# Sequence edits in a minibinder against a Xanthomonadaceae peptidase C39-like protein

The target is a peptidase C39-like domain-containing protein from Xanthomonadaceae.

Target sequence: MIQRHQLFRHEPHNDIYGDCHRTAIACLMDMEPWRVPHFTQLAATQPGYAWERGVSEFLASHGLCSVDVAFGPGNGVEGVFAYMESRNPGIRYLLGGMSPRGTNHTVIACGGGYEWDPHPDGGFLVGPLSNGHYEITFLLPLSMQLRSAA

Starting minibinder: MTITINTKKELEEAIDKFSRLAKKAKRRGNDYGYSVYLDILDILKQFYGGFDDDSFSITISVSDPER

This is the structural model for those sequences.
Amino acid sequence: MIQRHQLFRHEPHNDIYGDCHRTAIACLMDMEPWRVPHFTQLAATQPGYAWERGVSEFLASHGLCSVDVAFGPGNGVEGVFAYMESRNPGIRYLLGGMSPRGTNHTVIACGGGYEWDPHPDGGFLVGPLSNGHYEITFLLPLSMQLRSAA
Amino acid sequence: MTITINTKKELEEAIDKFSRLAKKAKRRGNDYGYSVYLDILDILKQFYGGFDDDSFSITISVSDPER
């Protein structure tokens, strides 16, 4: 994993969308953020662009896929971390929640704790996503992370 | 392919599906597909024991199984 900051702050009134999610993907994949499409911007500005398909096609082009898990309402981030430390210690994943800025946000976590916030102001997460869930994303195969350690 | 799992029945069906896909990948010598399907199965089985209709929602986004 490499640590990089996102390239855009979230300014939807100027048609500029924050790129924390694609930057977190780039960090996990050991690549610069500009090598990952800005899926959120594309979905907002290109008619017919499906955000989920764009992510899936990008990952597939690098031999990867994803599994996303939304934790039920009422789970705090500490519940997510307890589960992940118990079942997936040392595994890096994307973690979705609400930023201190009041926006849906994506950070990198490892096992039972935060690891990197792509936002230059930091602060990680203060609550679940606007839909009421914390969400995690596994990038598969998990051996991708182990190869970088070798 | 994209699969969304909201119920325990759907989770059981997904485990069965990816078990069959893993078997197929192994028979065909598709080491990449086998590794991915085993990781998916491991994740699904982690959530099976605590899963009910409001506990979790799981979305799997993986390439066409004919890869």

All structures and outcomes here are computed predictions, and none has been confirmed by experiment.

Round 1. I43F+F47Y, both in the binder's second helix, comes out far behind the starting design in the prediction. I43 lies against target V67, F138 and L140, whereas F43 keeps F138 and trades the others for V69. F47 touches target V69, F71 and Y83, but Y47 retains only Y83. Binder Y32 also loses its hold on target G63. The added bulk and hydroxyl probably fit this hydrophobic patch poorly, and the starting design remains the parent sequence.

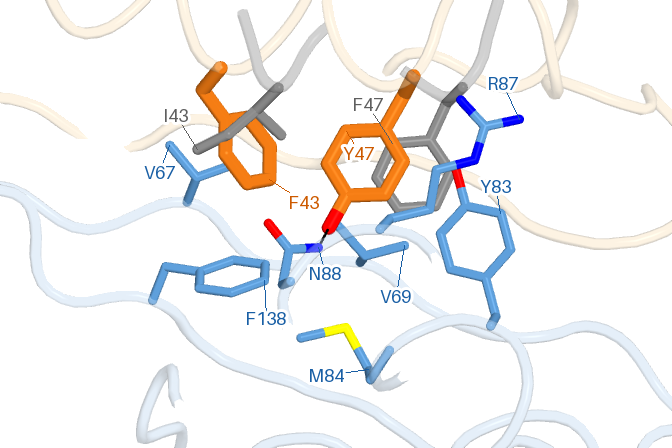
I43F+F47Y near target V67, V69, Y83 and F138, with old side chains in gray, new ones in orange and target residues in blue. Each close-up shows one of several predicted models, with close polar atoms joined by dashes; the text follows the consensus of the predictions, so the two can differ.

Round 2. D39E+F47L, in the same helix, also falls far behind. In the parent sequence, D39 rests on target L140 and L142 and hydrogen-bonds to the L142 backbone. The variant cannot be placed reliably on the target, so its contacts are unknown. Leucine may be too small to replace the F47 ring across target V69, F71 and Y83, although the longer acid could also contribute.

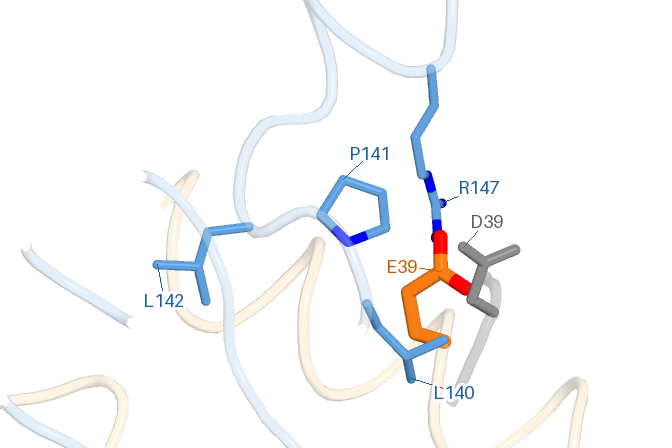
D39E with target L140, P141, L142 and R147.

Round 3. G50D+S61H comes out ahead and becomes the parent sequence. G50, in the second helix, has no stable contact, while D50 forms a salt bridge with target R87 and both touches and hydrogen-bonds to target Y83. On the binder's second strand, H61 preserves the backbone pairing of S61 with target S66, and its ring adds contact with target E52 and a hydrogen bond to target D68. Binder Q46 also settles against Y83. Each edit supplies a polar group suited to its neighbors, so either or both may account for the gain.

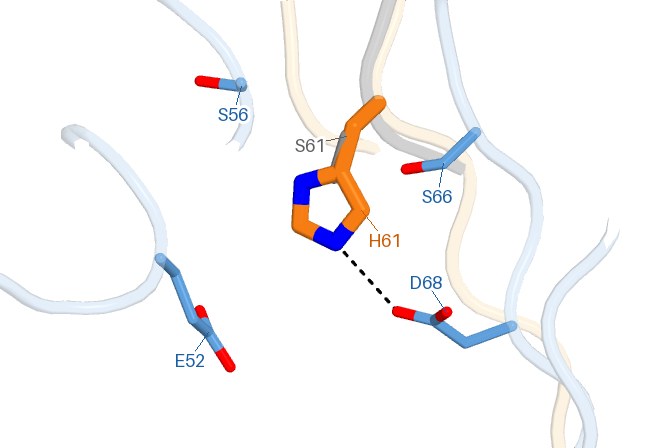
S61H with target E52, S56, S66 and D68.

Round 4. With V36F+I43Q, the design lands far behind the parent sequence. These second-helix positions normally present nonpolar side chains, V36 to target P141 and I43 to target V67, F138 and L140. No dependable binding arrangement emerges for the variant. An amide facing that hydrophobic patch is a plausible cause, as is crowding by the new ring.

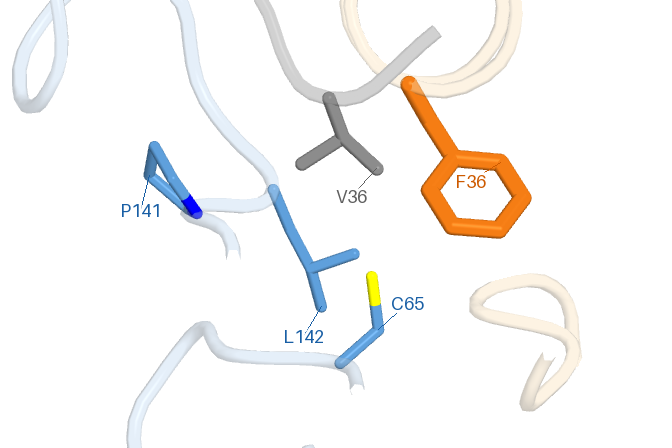
V36F with target C65, P141 and L142.

Round 5. The prediction puts F47Y+D50E behind. Y47 still meets target V69 and Y83 but not F71. E50 keeps the salt bridge to target R87 while losing the hydrogen bond and side-chain contact with Y83. Binder Q46 also leaves Y83 and gains a hydrogen bond to R87 through the backbone. Conserving ring and charge is not enough here, perhaps because the fit around Y83 depends on exact side-chain shape.

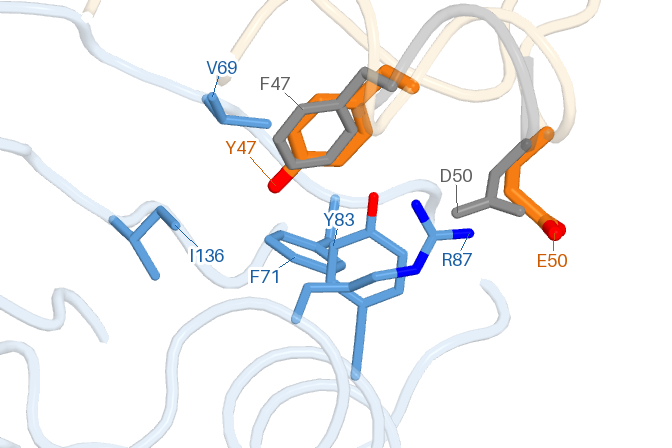
F47Y+D50E with target V69, F71, Y83 and R87.

Round 6. D54F+H61Q trails the parent sequence. D54, in the loop before the second strand, only grazes target G72 and P73, whereas F54 reaches target Y83. Q61 retains the backbone pairing with target S66 and the hydrogen bond to target D68, but no longer touches target E52. Nonpolar contacts grow elsewhere, including binder F56 against Y83. Losing the histidine ring or the loop aspartate may outweigh these additions.

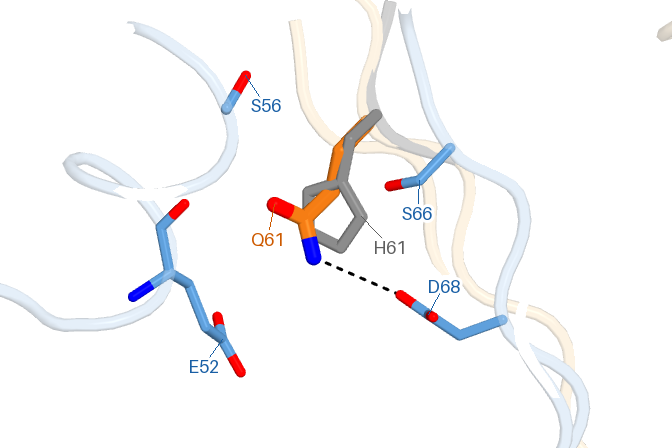
H61Q with target E52, S56, S66 and D68.

Round 7. I43M+S55F comes out behind as well. M43 meets the same target residues as isoleucine: V67, F138 and L140. In the loop, F55 reaches target V69, F71 and Y83, but the backbone hydrogen bond from S55 to target G72 disappears. Binder V36 also parts from target P141. The new ring may pull the loop out of its pairing, and flexible methionine may fill its site less firmly than a branched residue.

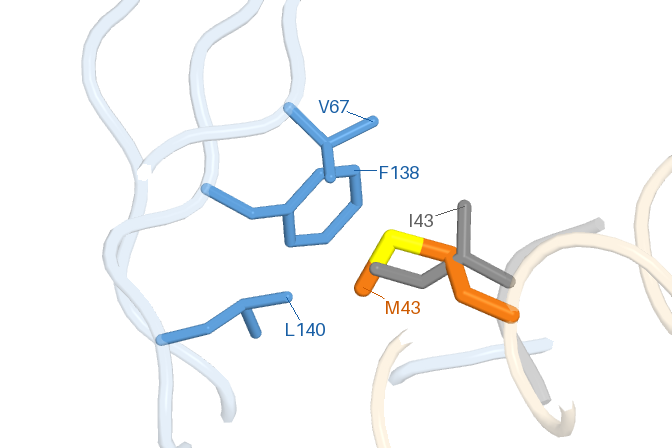
I43M with target V67, F138 and L140.

Round 8. For Y32P+I43M, the prediction again favors the parent sequence. Y32, in the second helix, lies against target G63, while P32 makes no lasting contact. M43 once more keeps the partners of isoleucine. Binder V36 and I40 gain target C65, but D39 shifts from target L142 to P141. Proline removes an aromatic contact and can distort a helix, which offers one explanation, though methionine may share the cost.

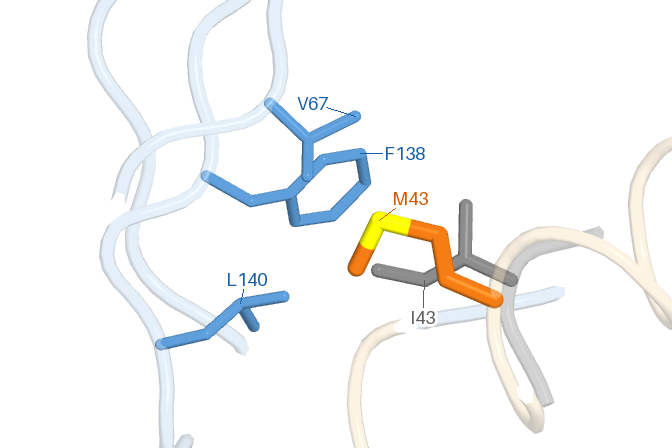
I43M beside target V67, F138 and L140.

Round 9. F47W+S55G drops far behind. The variant has no credible placement on the target to compare with the contacts of F47 (target V69, F71 and Y83) and S55 (the target G72 backbone). Tryptophan may be too large for the phenylalanine site, and glycine may loosen the loop leading into the paired strand.

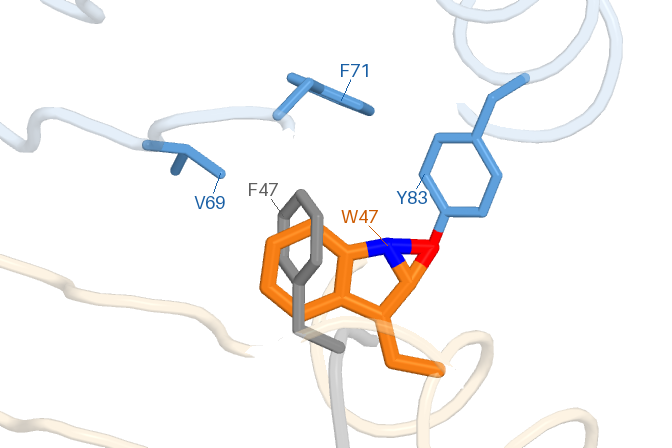
F47W with target V69, F71 and Y83.

Round 10. F47Y+F56S finishes behind the parent sequence. This time Y47 keeps contact with target V69, F71 and Y83. The clearer change is on the second strand, where F56 covers V69 and F71 but S56 merely brushes target A70. Binder Q46 also loses side-chain contact with target Y83 and R87. Removing the strand's ring probably leaves the hydrophobic patch less well covered, although a penalty from the tyrosine hydroxyl remains possible.

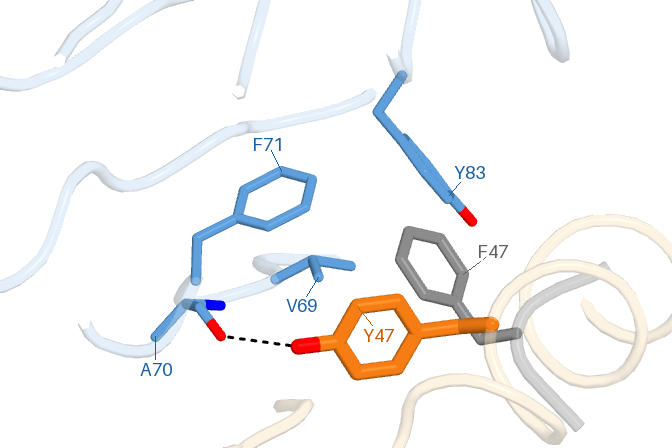
F47Y with target V69, A70, F71 and Y83.

Round 11. I58S+H61E, both on the second strand, comes out far behind. The binder shifts and its strand slips out of register. S58 gives up the contact of I58 with target V69 and takes over the backbone pairing with target A70 from binder S57. E61 pairs with the backbone of target D68 instead of S66, bringing like charges together, and binder S55 releases target G72. Charge repulsion and the loss of a nonpolar anchor could each contribute.

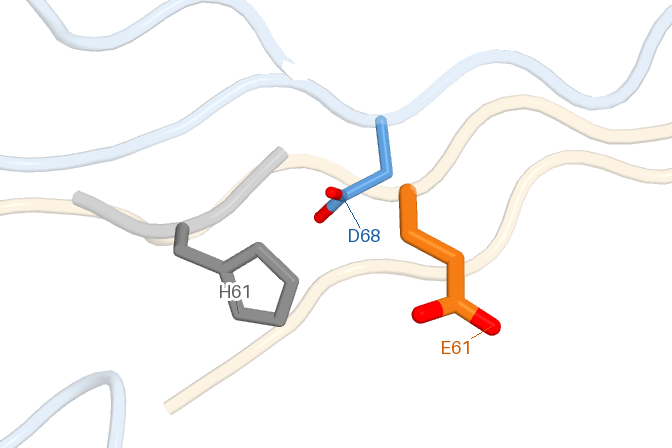
H61E near target D68, with the old binder superimposed on the new pose.

Round 12. The prediction places D50E+I60Y far behind. E50 touches target Y83 and R87 and keeps the salt bridge but, as in round 5, lacks the hydrogen bond to Y83. On the strand, Y60 meets target V67 just as I60 does, while binder Q46 loses contact with R87. These modest changes do not explain so large a drop. Tyrosine may simply be too bulky for this strand position.

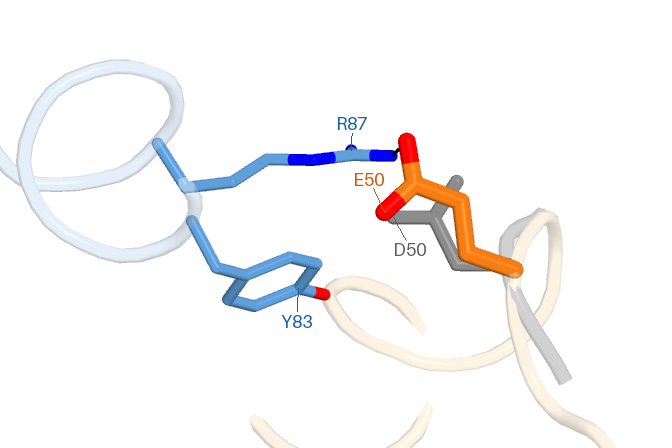
D50E with target Y83 and R87.

Round 13. I43V+Q46M comes out about level with the parent sequence and is not carried forward. The smaller V43 keeps target V67 and F138 but loses L140. Q46, in the same helix, touches target Y83 and R87 and hydrogen-bonds to target N88. M46 gives up that bond, lies against R87, N88 and F138, and makes backbone hydrogen bonds with Y83 and R87. Both edits may be tolerated, or one may offset the other.

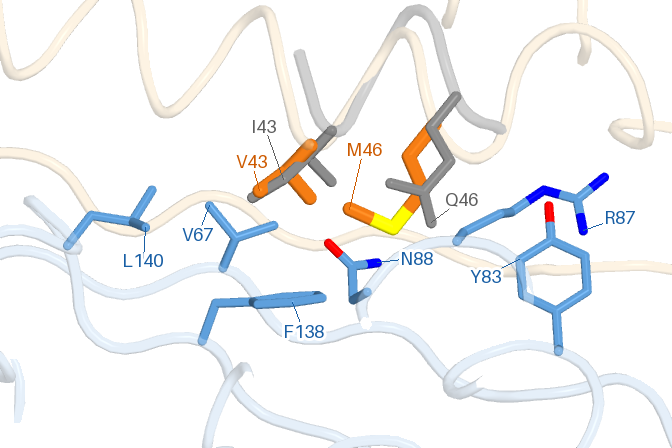
I43V+Q46M with target V67, Y83, R87, N88, F138 and L140.

Round 14. D39E+I40F, at adjacent positions of the second helix, falls behind. E39 retains the aspartate's interactions with target L140 and L142 and adds P141. I40 sits at the edge of contact with target V67 and L140, whereas F40 lies against both and against target C65. The contacts grow and so do not explain the result. A longer acid beside nonpolar residues, or strain from the larger ring, may be responsible.

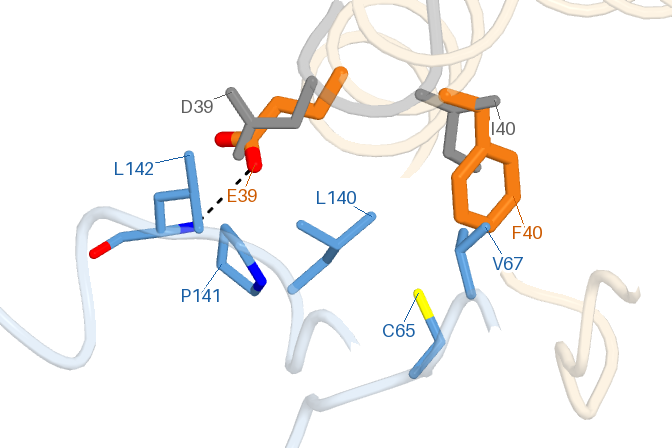
D39E+I40F with target C65, V67, L140, P141 and L142.

Round 15. D39A+R67Q moves ahead in the prediction and becomes the parent sequence. A39 loses the aspartate's contact and hydrogen bond with target L142 and rests on target L140 and P141. At the binder's C terminus, neither R67 nor Q67 engages the target consistently. The helix contacts rearrange: binder Y32 gains target A60 and L64, including a hydrogen bond to the L64 backbone, while V36 leaves target P141 and I43 leaves target V67. A small, uncharged residue plausibly suits this nonpolar surface better than an acid, though an indirect effect of R67Q cannot be excluded.

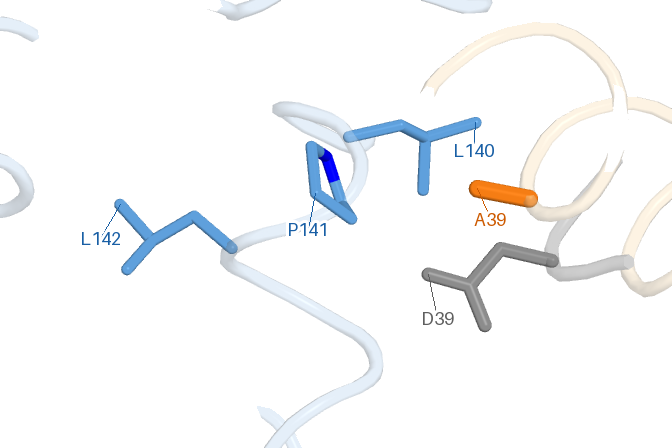
D39A with target L140, P141 and L142.

Round 16. Y32W+S35I, both in the second helix, comes out behind the new parent sequence. Y32 spans target A60, G63 and L64 and hydrogen-bonds to the L64 backbone, while W32 touches and bonds only to G63. I35 makes fuller contact with target P141 than S35 does, but binder V36 loses target L64 and I43 loses target M144. Either larger side chain may disturb how the helix sits.

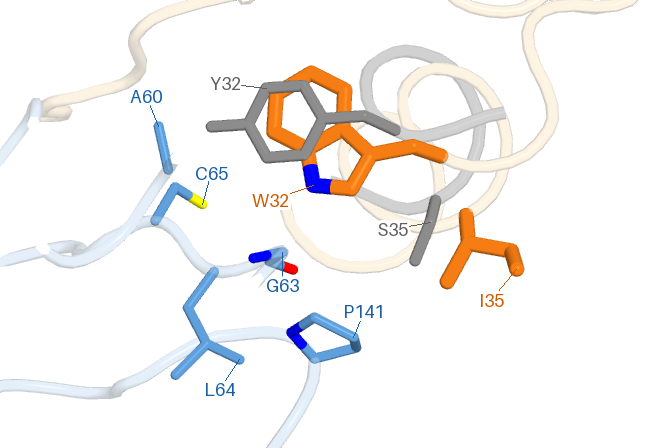
Y32W+S35I with target A60, G63, L64, C65 and P141.

Round 17. Y32I+T59Y also ends up behind. I32 reaches only target G63, giving up A60, L64 and the hydrogen bond. On the strand, Y59 preserves the backbone pairing of T59 with target D68 and adds side-chain contact there. Binder V36 loses target L64, and binder S63 loses target S56. The result is consistent with position 32 needing the reach and hydroxyl of tyrosine, although T59Y may carry its own cost.

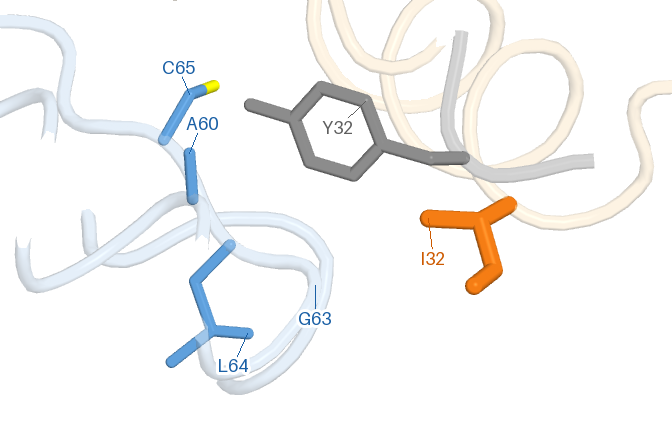
Y32I with target A60, G63, L64 and C65.

The best design overall is that of round 15, which carries D39A+G50D+S61H+R67Q. It comes out far ahead of the starting design, with a confidently predicted interface.

Final sequence: MTITINTKKELEEAIDKFSRLAKKAKRRGNDYGYSVYLAILDILKQFYGDFDDDSFSITIHVSDPEQ

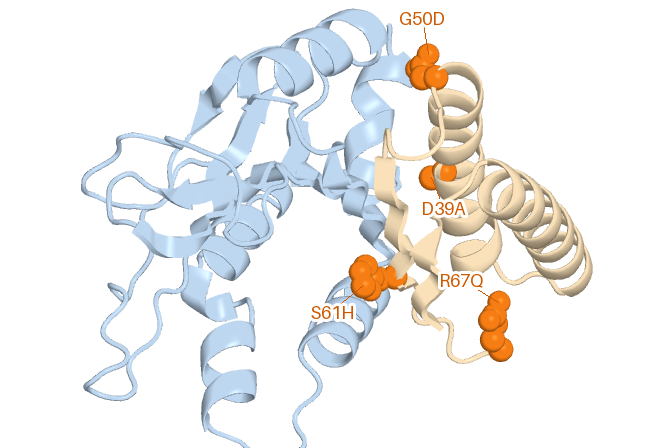
The final complex, with the target in pale blue, the binder in pale orange and side chains that differ from the start as orange spheres.

The predictions favor a binder that pairs a strand with the target's backbone and lays a helix over the adjoining hydrophobic surface. Because every round combines edits, preferences at single positions are inferences. Binder S55, S57, T59 and H61 pair with target G72, A70, D68 and S66, respectively. Between them, nonpolar F56, I58, I60 and V62 cover target F71, V69, V67 and C65. Histidine is favored at position 61, where it reaches both target E52 and D68.

On the helix, the favored residues are phenylalanine at 47, against target V69, Y83 and F138, and a branched aliphatic residue at 43, against target F138, L140 and M144. Compact nonpolar residues suit positions 36, 39 and 40, near target L64, C65, L140 and P141. Around this core, tyrosine at 32 bonds to the target L64 backbone, and aspartate at 50 engages target Y83 and R87. Binder Q46 bonds to target R87 and N88, though methionine appears tolerable there, and the unedited D42 forms a salt bridge with target R147.

The predictions disfavor designs that replace F47 or Y32, put an aromatic, polar or flexible residue at 43, or use glutamate at 39, 50 or 61. The same holds for replacing S55, shrinking F56 or I58 to serine, and adding rings at 36, 40 or 60. Extra contacts alone are no assurance of stronger predicted binding.